Engineer: The target is an anti-sigma factor antagonist from Planctomycetota.

Target sequence: MKIETQQVGTVEVFKPIGTLVEDDATTFAQKLKRRLSSSSARVVLDLHEVPYVDSTAIEALLDAAEQMEQRTSRLRLVSVAPTVREVLELTGLSKRMQFFEQVQDAVRSFL

Starting minibinder: EERIDRRALREFLEELDEAFREYGPEPSPESFHRVLKELIEEFLATSKNPERRAFLAAMLRRLE

Here is the predicted structure of the unmutated complex.
Amino acid sequence: MKIETQQVGTVEVFKPIGTLVEDDATTFAQKLKRRLSSSSARVVLDLHEVPYVDSTAIEALLDAAEQMEQRTSRLRLVSVAPTVREVLELTGLSKRMQFFEQVQDAVRSFL
Amino acid sequence: EERIDRRALREFLEELDEAFREYGPEPSPESFHRVLKELIEEFLATSKNPERRAFLAAMLRRLE
């Protein structure tokens, strides 16, 4: 599985590529947790290249959202696929996250 | 502290994984929605656990 990262000012854009299932979802979860380990981390999760996620990836998103809530913040997600968005809304998880259509908008939300 | 029922959530998501194992990596949004609704309805029809039934009923309401 490939994950691209880009620094935009003080914000790190974390962009996994491909379907996040099984081993790839586990790798995604571990790397996302590492990127959020610093309390000052400003991370945007760009899901433009992620067409589907499994239960492990969804739990990773919930863990990340809870961690950001502890910092009085919310996890920023960009370009979430309709199927992924539906699961997040269906389970009530979408209320704990911020959704953007473009990376630039998510980066600006830190200002 | 308001918490999502992590056990009920995990159980649902694991069943969803199984249901979609037969589709391949990129189901269409329409196909995904239909299977999701059918899965929730099936689990409600067969589940006796009150906590799981409450969780499933809440999800079905969100589907409109």

Every structure and outcome here is a computed prediction, with no binding measurements behind it.

Round 1 makes L9W, P25N and L63I in the binder, at residues touching the target's Thr91 and Leu93, Thr19, and Leu90, respectively. How do they alter recognition?

Analyst: Predicted recognition worsens, so the starting design stays. No reliable binding arrangement emerges. Tryptophan may be too bulky for Leu9's place, but any of the three could be responsible.

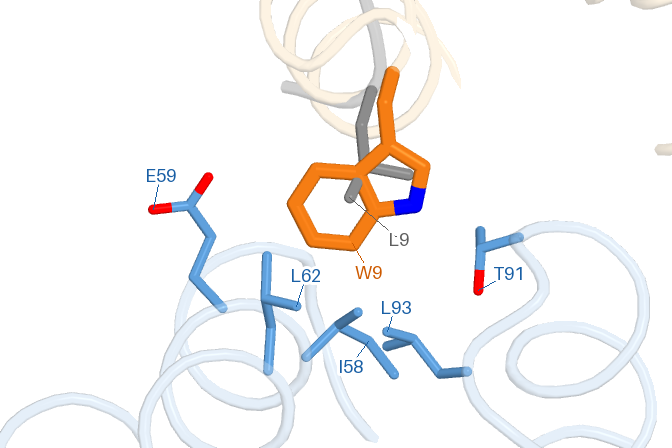
L9W near the target's Leu62, Thr91 and Leu93, with the old side chain gray, the new one orange and target residues blue. Here and below, any dashes link polar atoms that lie close in one sampled model; some don't hold up in repeat predictions, and the text doesn't count them.

Engineer: Round 2 makes E14Q and F20R in the binder's first helix, where Glu14 grazes the target's Ser55 and Phe20 its Tyr52. Do they reduce affinity?

Analyst: No, predicted affinity increases, and both carry forward. Gln14 still only brushes Ser55, while binder Arg20 lies against the target's Tyr52 and hydrogen-bonds to its Val53 backbone. Arginine offers both a long stem and a polar tip, a plausible advantage, though Gln14 may contribute.

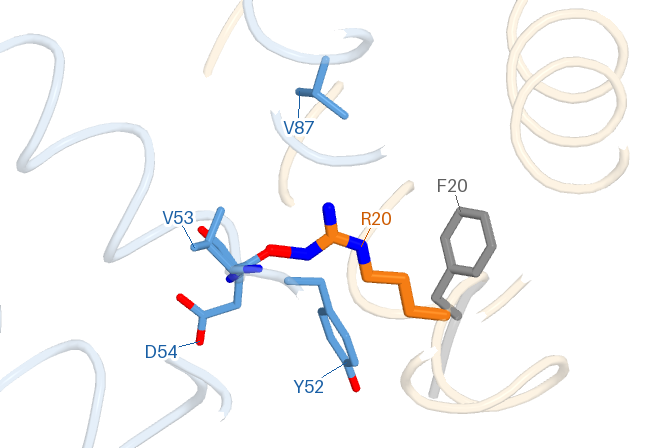
F20R beside the target's Tyr52, Val53 and Asp54.

Engineer: Round 3 applies R10K and L13W to the new best design so far. Binder Arg10 forms a salt bridge with the target's Glu59, and Leu13 meets its Ser55 and Ile58. Is binding up, down or flat?

Analyst: Down, in the prediction. Lys10 keeps the bridge, and Trp13 additionally reaches the target's Thr91 and Leu93. Binder Phe12 trades the target's Leu90 for Thr91, so the large ring may disturb neighbouring packing.

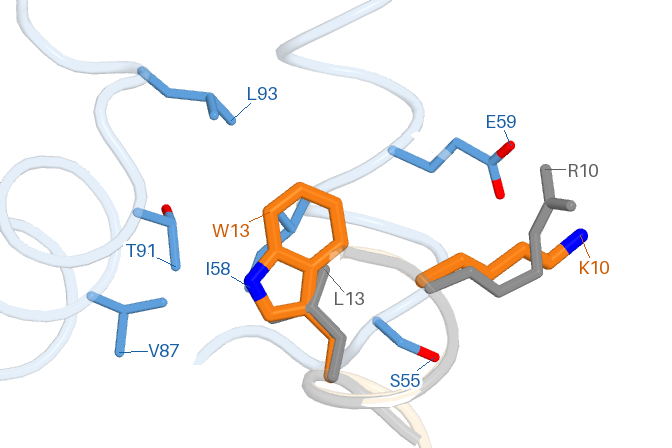
L13W and R10K with the target's Ser55, Ile58, Glu59, Thr91 and Leu93.

Engineer: Round 4 makes F12E and D17E. Binder Phe12 rests on the target's Leu90, and Asp17 hydrogen-bonds to its Ser55 side chain and backbone. What happens to recognition?

Analyst: It is predicted to worsen greatly, leaving no dependable placement. Glu12 would put charge against a hydrophobic residue, and Glu17 may be too long for aspartate's hydrogen bonds.

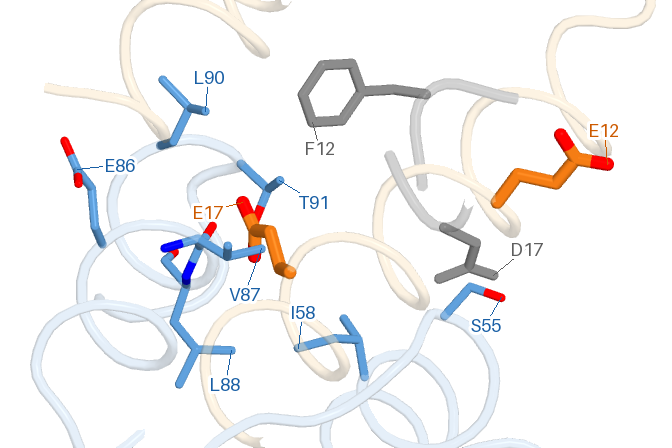
D17E and F12E laid onto the earlier design's pose, near the target's Ser55 and Leu90.

Engineer: Round 5 brings R6N, P25Q and L63R. Binder Arg6 bridges to the target's Glu59, Asp63 and Glu66 and touches its Leu62. Pro25 now meets the target's Tyr52, and Leu63 its Leu90. Is affinity reduced?

Analyst: Yes, predicted affinity falls sharply, and the binding position becomes uncertain. Losing the positive charge that faces an acidic patch could be costly, as could putting one beside the target's Leu90.

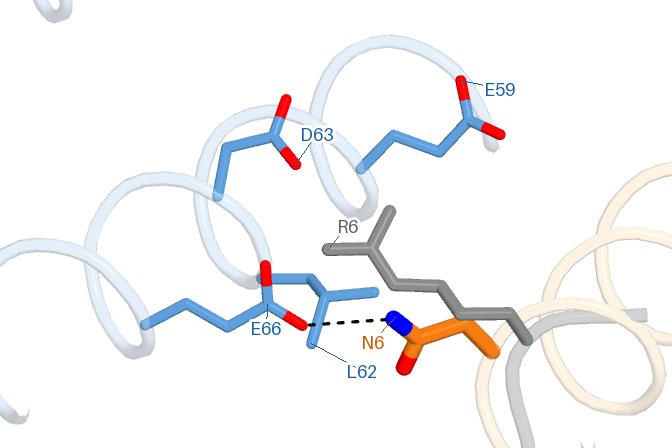
R6N facing the target's Glu59, Leu62, Asp63 and Glu66.

Engineer: Round 6 pairs R6N, again replacing those bridges' arginine, with R62I. Binder Arg62 touches the target's Leu90 and hydrogen-bonds to its backbone. Up, down or flat?

Analyst: Predicted binding is down. Asn6 holds no lasting contact. Binder Ile62 meets the target's Glu89 and Leu90, but its side chain cannot hydrogen-bond. Binder Leu13 gains the target's Thr91, while Ile40 loses its Leu90. The missing polar links probably outweigh the new packing.

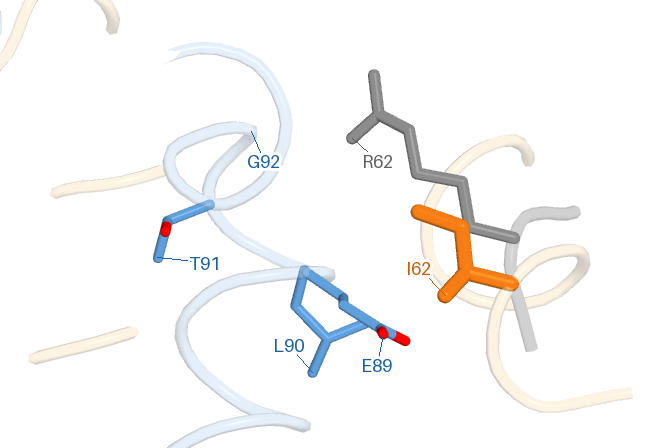
R62I near the target's Glu89, Leu90 and Thr91.

Engineer: Round 7 makes E1K, at a binder residue with no stable contact, and R6Q, opposite the target's acidic patch. How does recognition change?

Analyst: Modelled recognition worsens. Lys1 stays unengaged, and Gln6 keeps only a hydrogen bond to the target's Glu66. Together with the asparagine variants, this suggests that a neutral amide cannot replace arginine's charge and reach.

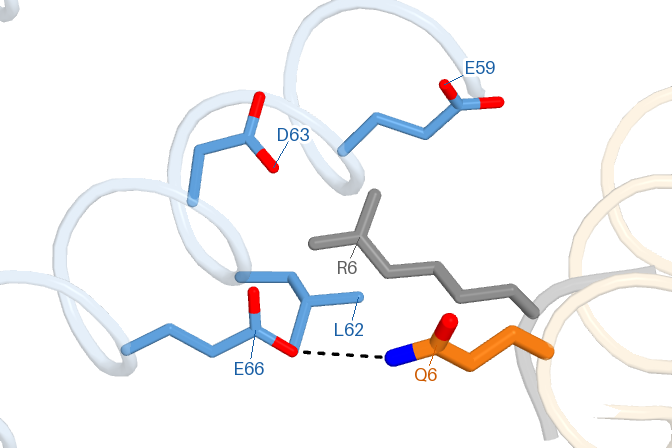
R6Q with the target's Glu59, Asp63 and Glu66.

Engineer: Round 8 makes I40F and M59Y, in the binder's second and third helices. Both old residues touch the target's Leu90, and Met59 also meets its Thr91. Does affinity drop?

Analyst: Yes, predicted affinity drops steeply, with no convincing complex. Two rigid aromatic rings may overcrowd the space around the target's Leu90.

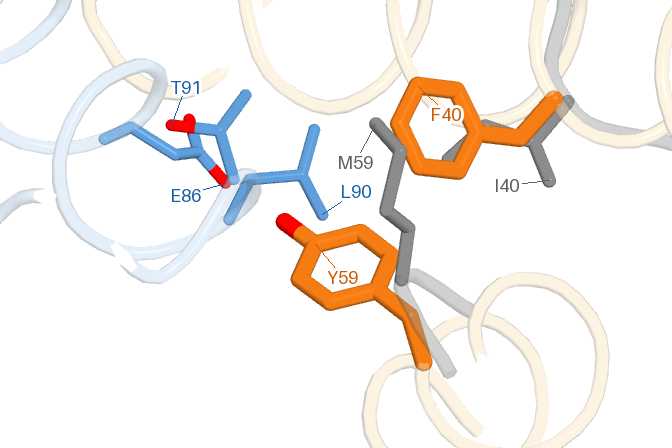
M59Y and I40F laid onto the earlier design's pose, near the target's Leu90 and Thr91.

Engineer: Round 9 combines D17Q, F32L and L36R. Binder Asp17 hydrogen-bonds to the target's Ser55, Phe32 covers its Thr83 and Val87, and Leu36 meets its Glu86 and Leu90. Up, down or flat?

Analyst: Far down, by prediction, and the binder has no trustworthy position. Glutamine, like glutamate, may be too long at 17. Leucine offers less surface than phenylalanine, and Arg36 brings charge to a partly hydrophobic site. Their effects cannot be separated.

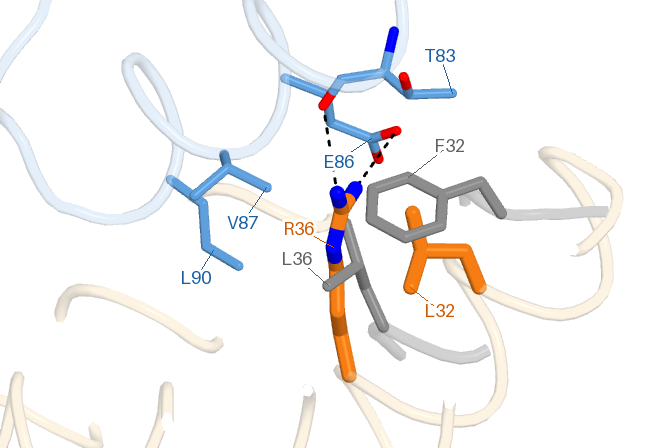
L36R and F32L near the target's Thr83, Glu86, Val87 and Leu90.

Engineer: Round 10 makes P25I and M59V. Binder Pro25, in a loop, touches the target's Tyr52, and Met59 its Leu90 and Thr91. How is recognition altered?

Analyst: It is expected to worsen severely, with no clear docking arrangement. Valine is shorter than methionine and less suited to a helix, and removing proline may loosen the loop.

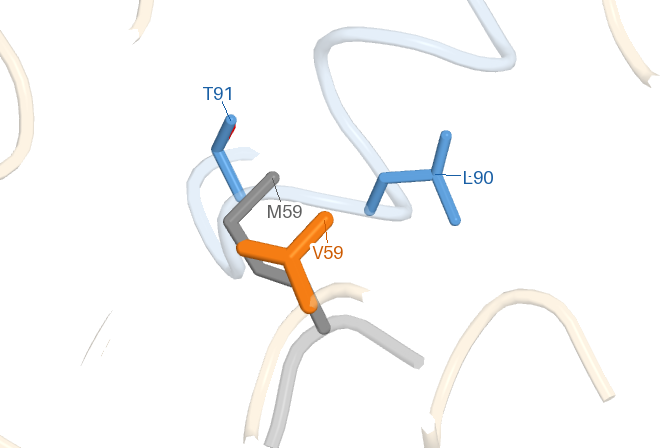
M59V beside the target's Leu90 and Thr91.

Engineer: Round 11 pairs P25I with F32I. The binder's proline meets the target's Tyr52, and its phenylalanine the target's Thr83 and Val87. Is affinity lowered?

Analyst: Yes, predicted affinity decreases. Ile25 makes no lasting contact, Ile32 keeps only Thr83, and binder Leu36 loses the target's Glu86. Isoleucine may fit this surface less well than a broad, flat ring.

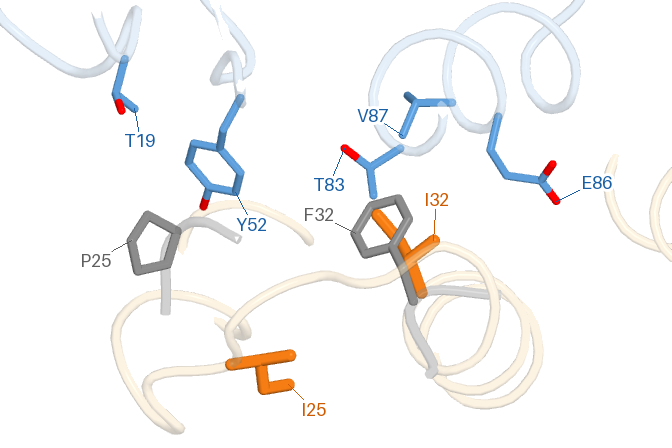
F32I and P25I with the target's Tyr52, Thr83 and Val87.

Engineer: Round 12 makes R20P and H33S. Binder Arg20 engages the target's Tyr52 and Val53 backbone, while His33 leans against and hydrogen-bonds to its Glu86. Up, down or flat?

Analyst: Down, as modelled. Pro20 loses arginine's contacts and may distort the helix. Ser33 keeps the hydrogen bond but not the packing, so both sides of the change could cost something.

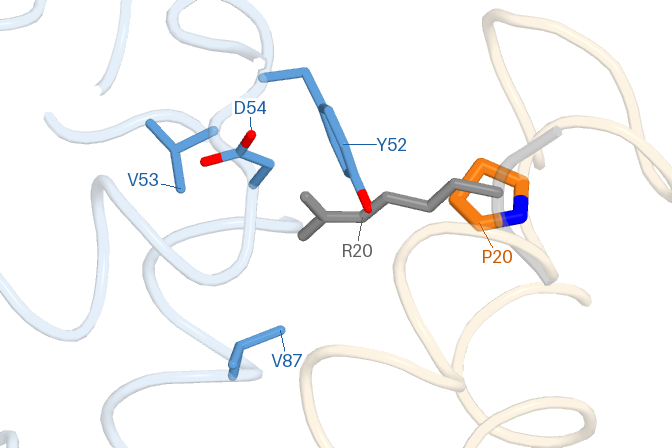
R20P near the target's Tyr52, Val53 and Asp54.

Engineer: Round 13 makes E1Q, R21K and L63A. Binder Glu1 and Arg21 have no persistent contacts, and Leu63 touches the target's Leu90. What becomes of recognition?

Analyst: Predicted recognition improves, and all three carry forward. Gln1 and Lys21 stay unengaged, and Ala63 still meets Leu90. Binder Arg20 gains a hydrogen bond to the target's Tyr52 and Leu36 reaches its Val87, while Phe12 and Ile40 lose its Leu90. A smaller residue at 63 may let the helices settle differently, but the contacts don't establish the cause.

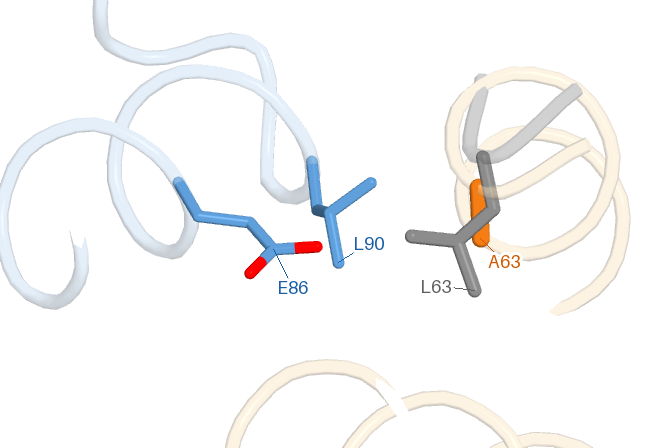
L63A beside the target's Glu86 and Leu90.

Engineer: Round 14 applies R10Y and L36K to that design. Binder Arg10 bridges to the target's Glu59, and Leu36 touches its Glu86, Val87 and Leu90. Do they reduce affinity?

Analyst: Yes, predicted affinity decreases greatly. Tyr10 touches Glu59 without a salt bridge. Lys36 bridges to Glu86 and keeps Leu90 but loses Val87. Binder Phe32 also loses the target's Thr83 and Val87, and scattered gains elsewhere don't compensate. As with arginine, charge at 36 probably suits this hydrophobic patch poorly, though R10Y may share the cost.

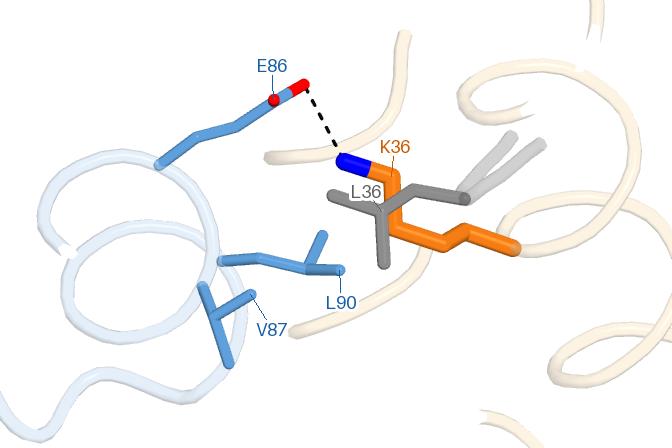
L36K with the target's Glu86, Val87 and Leu90.

Engineer: Round 15 makes F55W and A58R in the binder's third helix. Phe55 just skims the target's Thr91, and Ala58 has no regular partner. Up, down or flat?

Analyst: Up, in the prediction, so this becomes the best design so far. Binder Trp55 settles against Thr91 and hydrogen-bonds to its backbone, as a ring NH allows and phenylalanine's ring cannot. That is the likelier explanation, though Arg58, still without steady contact, could help indirectly.

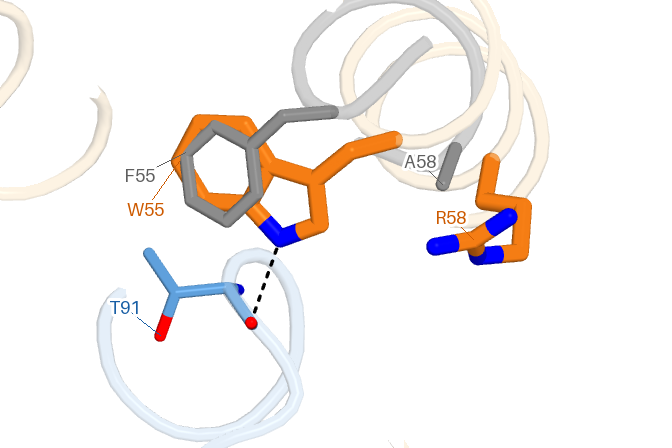
F55W and A58R near the target's Thr91.

Engineer: Round 16 adds A19T, F32I and M59V. Binder Ala19 is unengaged, Phe32 meets the target's Tyr52, Thr83 and Val87, and Met59 its Leu90 and Thr91. How does recognition respond?

Analyst: Modelled recognition worsens markedly. Thr19 stays unengaged, Ile32 trades Tyr52 for the target's Glu86, and Val59 hardly reaches its partners. Binder Trp55 loses its hydrogen bond, despite new contacts from the loops. Shorter, branched side chains probably support this interface less well.

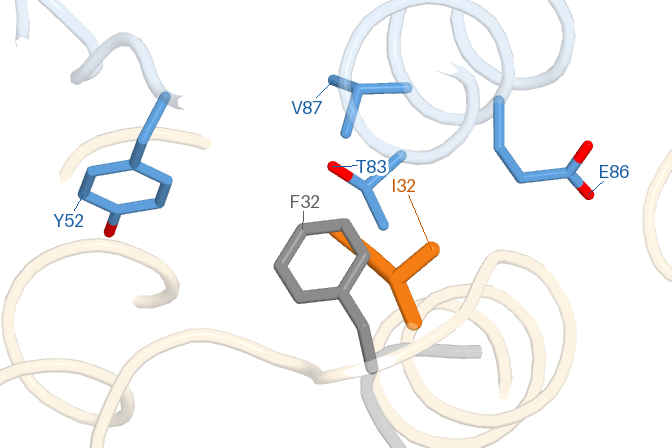
F32I with the target's Tyr52, Thr83, Glu86 and Val87.

Engineer: Round 17 makes R20E and I40L. Binder Arg20 lies against the target's Tyr52, and Ile40 now only brushes its Leu90. Is affinity reduced?

Analyst: Yes, predicted affinity falls a long way. Glu20 keeps Tyr52 and Leu40 meets Leu90 more fully, but binder Trp55 and Ala63 lose the target's Thr91 and Leu90, respectively. Negative charge may be unwelcome near the target's Asp54, or Leu40 may displace the third helix.

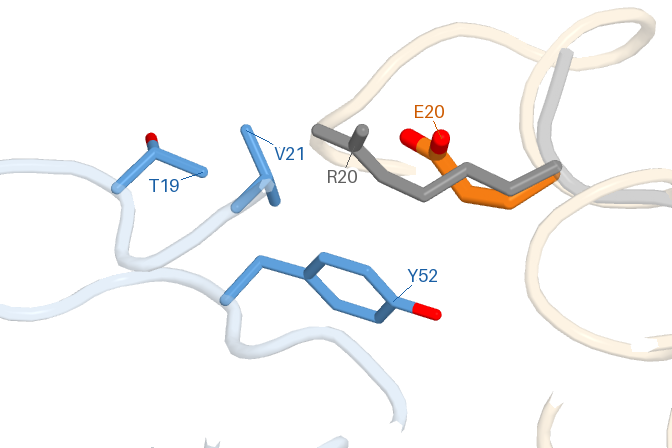
R20E near the target's Thr19, Val21 and Tyr52.

Engineer: Round 18 makes R3P and H33R. Binder Arg3 has no stable contact, and His33 rests against and hydrogen-bonds to the target's Glu86. Up, down or flat?

Analyst: Predicted binding is down. Pro3 grazes the target's Arg96, and Arg33 forms a salt bridge with Glu86. However, binder Leu36 loses the target's Val87 and Trp55 its Thr91. The bridge may come at the expense of the wider fit, or proline may be responsible.

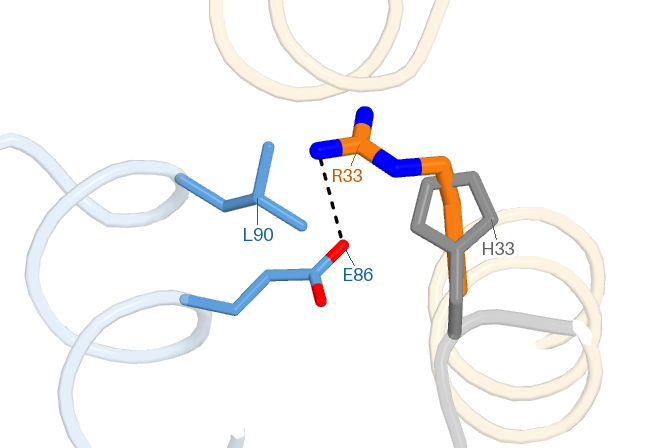
H33R beside the target's Glu86 and Leu90.

Engineer: Which design is best overall?

Analyst: The one from round 15, carrying E1Q, E14Q, F20R, R21K, F55W, A58R and L63A. It is predicted to bind far better than the start, with a confidently modelled interface.

Final sequence: QERIDRRALREFLQELDEARKEYGPEPSPESFHRVLKELIEEFLATSKNPERRAWLARMLRRAE

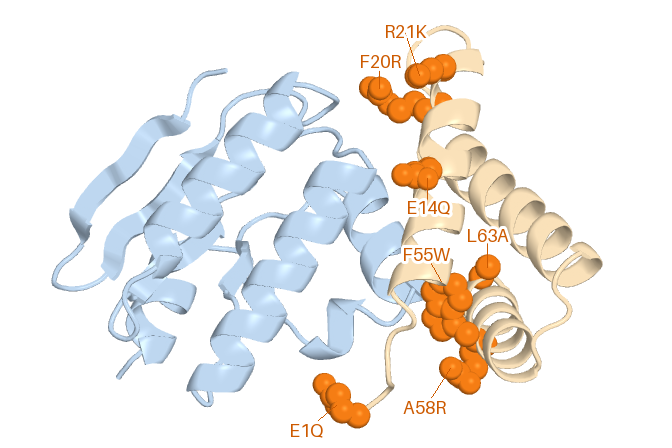
The final complex, with the target pale blue, the binder pale orange and side chains that differ from the start as orange spheres.

Engineer: What does this target want from a binder?

Analyst: Substitutions always came in groups, so each preference is an inference. The predictions favor positive charge facing the target's Glu59, Asp63 and Glu66, supplied by binder Arg6 and Arg10. They favor short Asp17 hydrogen-bonding to the target's Ser55, Arg20 against its Tyr52, and His33 at its Glu86.

Across the target's Ile58, Val87, Leu90, Thr91 and Leu93, they favor well-fitted hydrophobic side chains: binder Leu9, Leu13 and Leu36, aromatic Phe32, flexible Met59 and small Ala63. Binder Trp55 and Arg62 add hydrogen bonds to the target's backbone at Thr91 and Leu90.

In the binder, the predictions argue against neutral amides at 6, longer side chains at 17, proline or glutamate at 20, and replacing Pro25. They also disfavor charge at 12 or 36, bulky rings at 9, 13, 40 or 59, and shortening 32 or 59. A new salt bridge or extra contact is a poor trade when the surrounding packing loosens.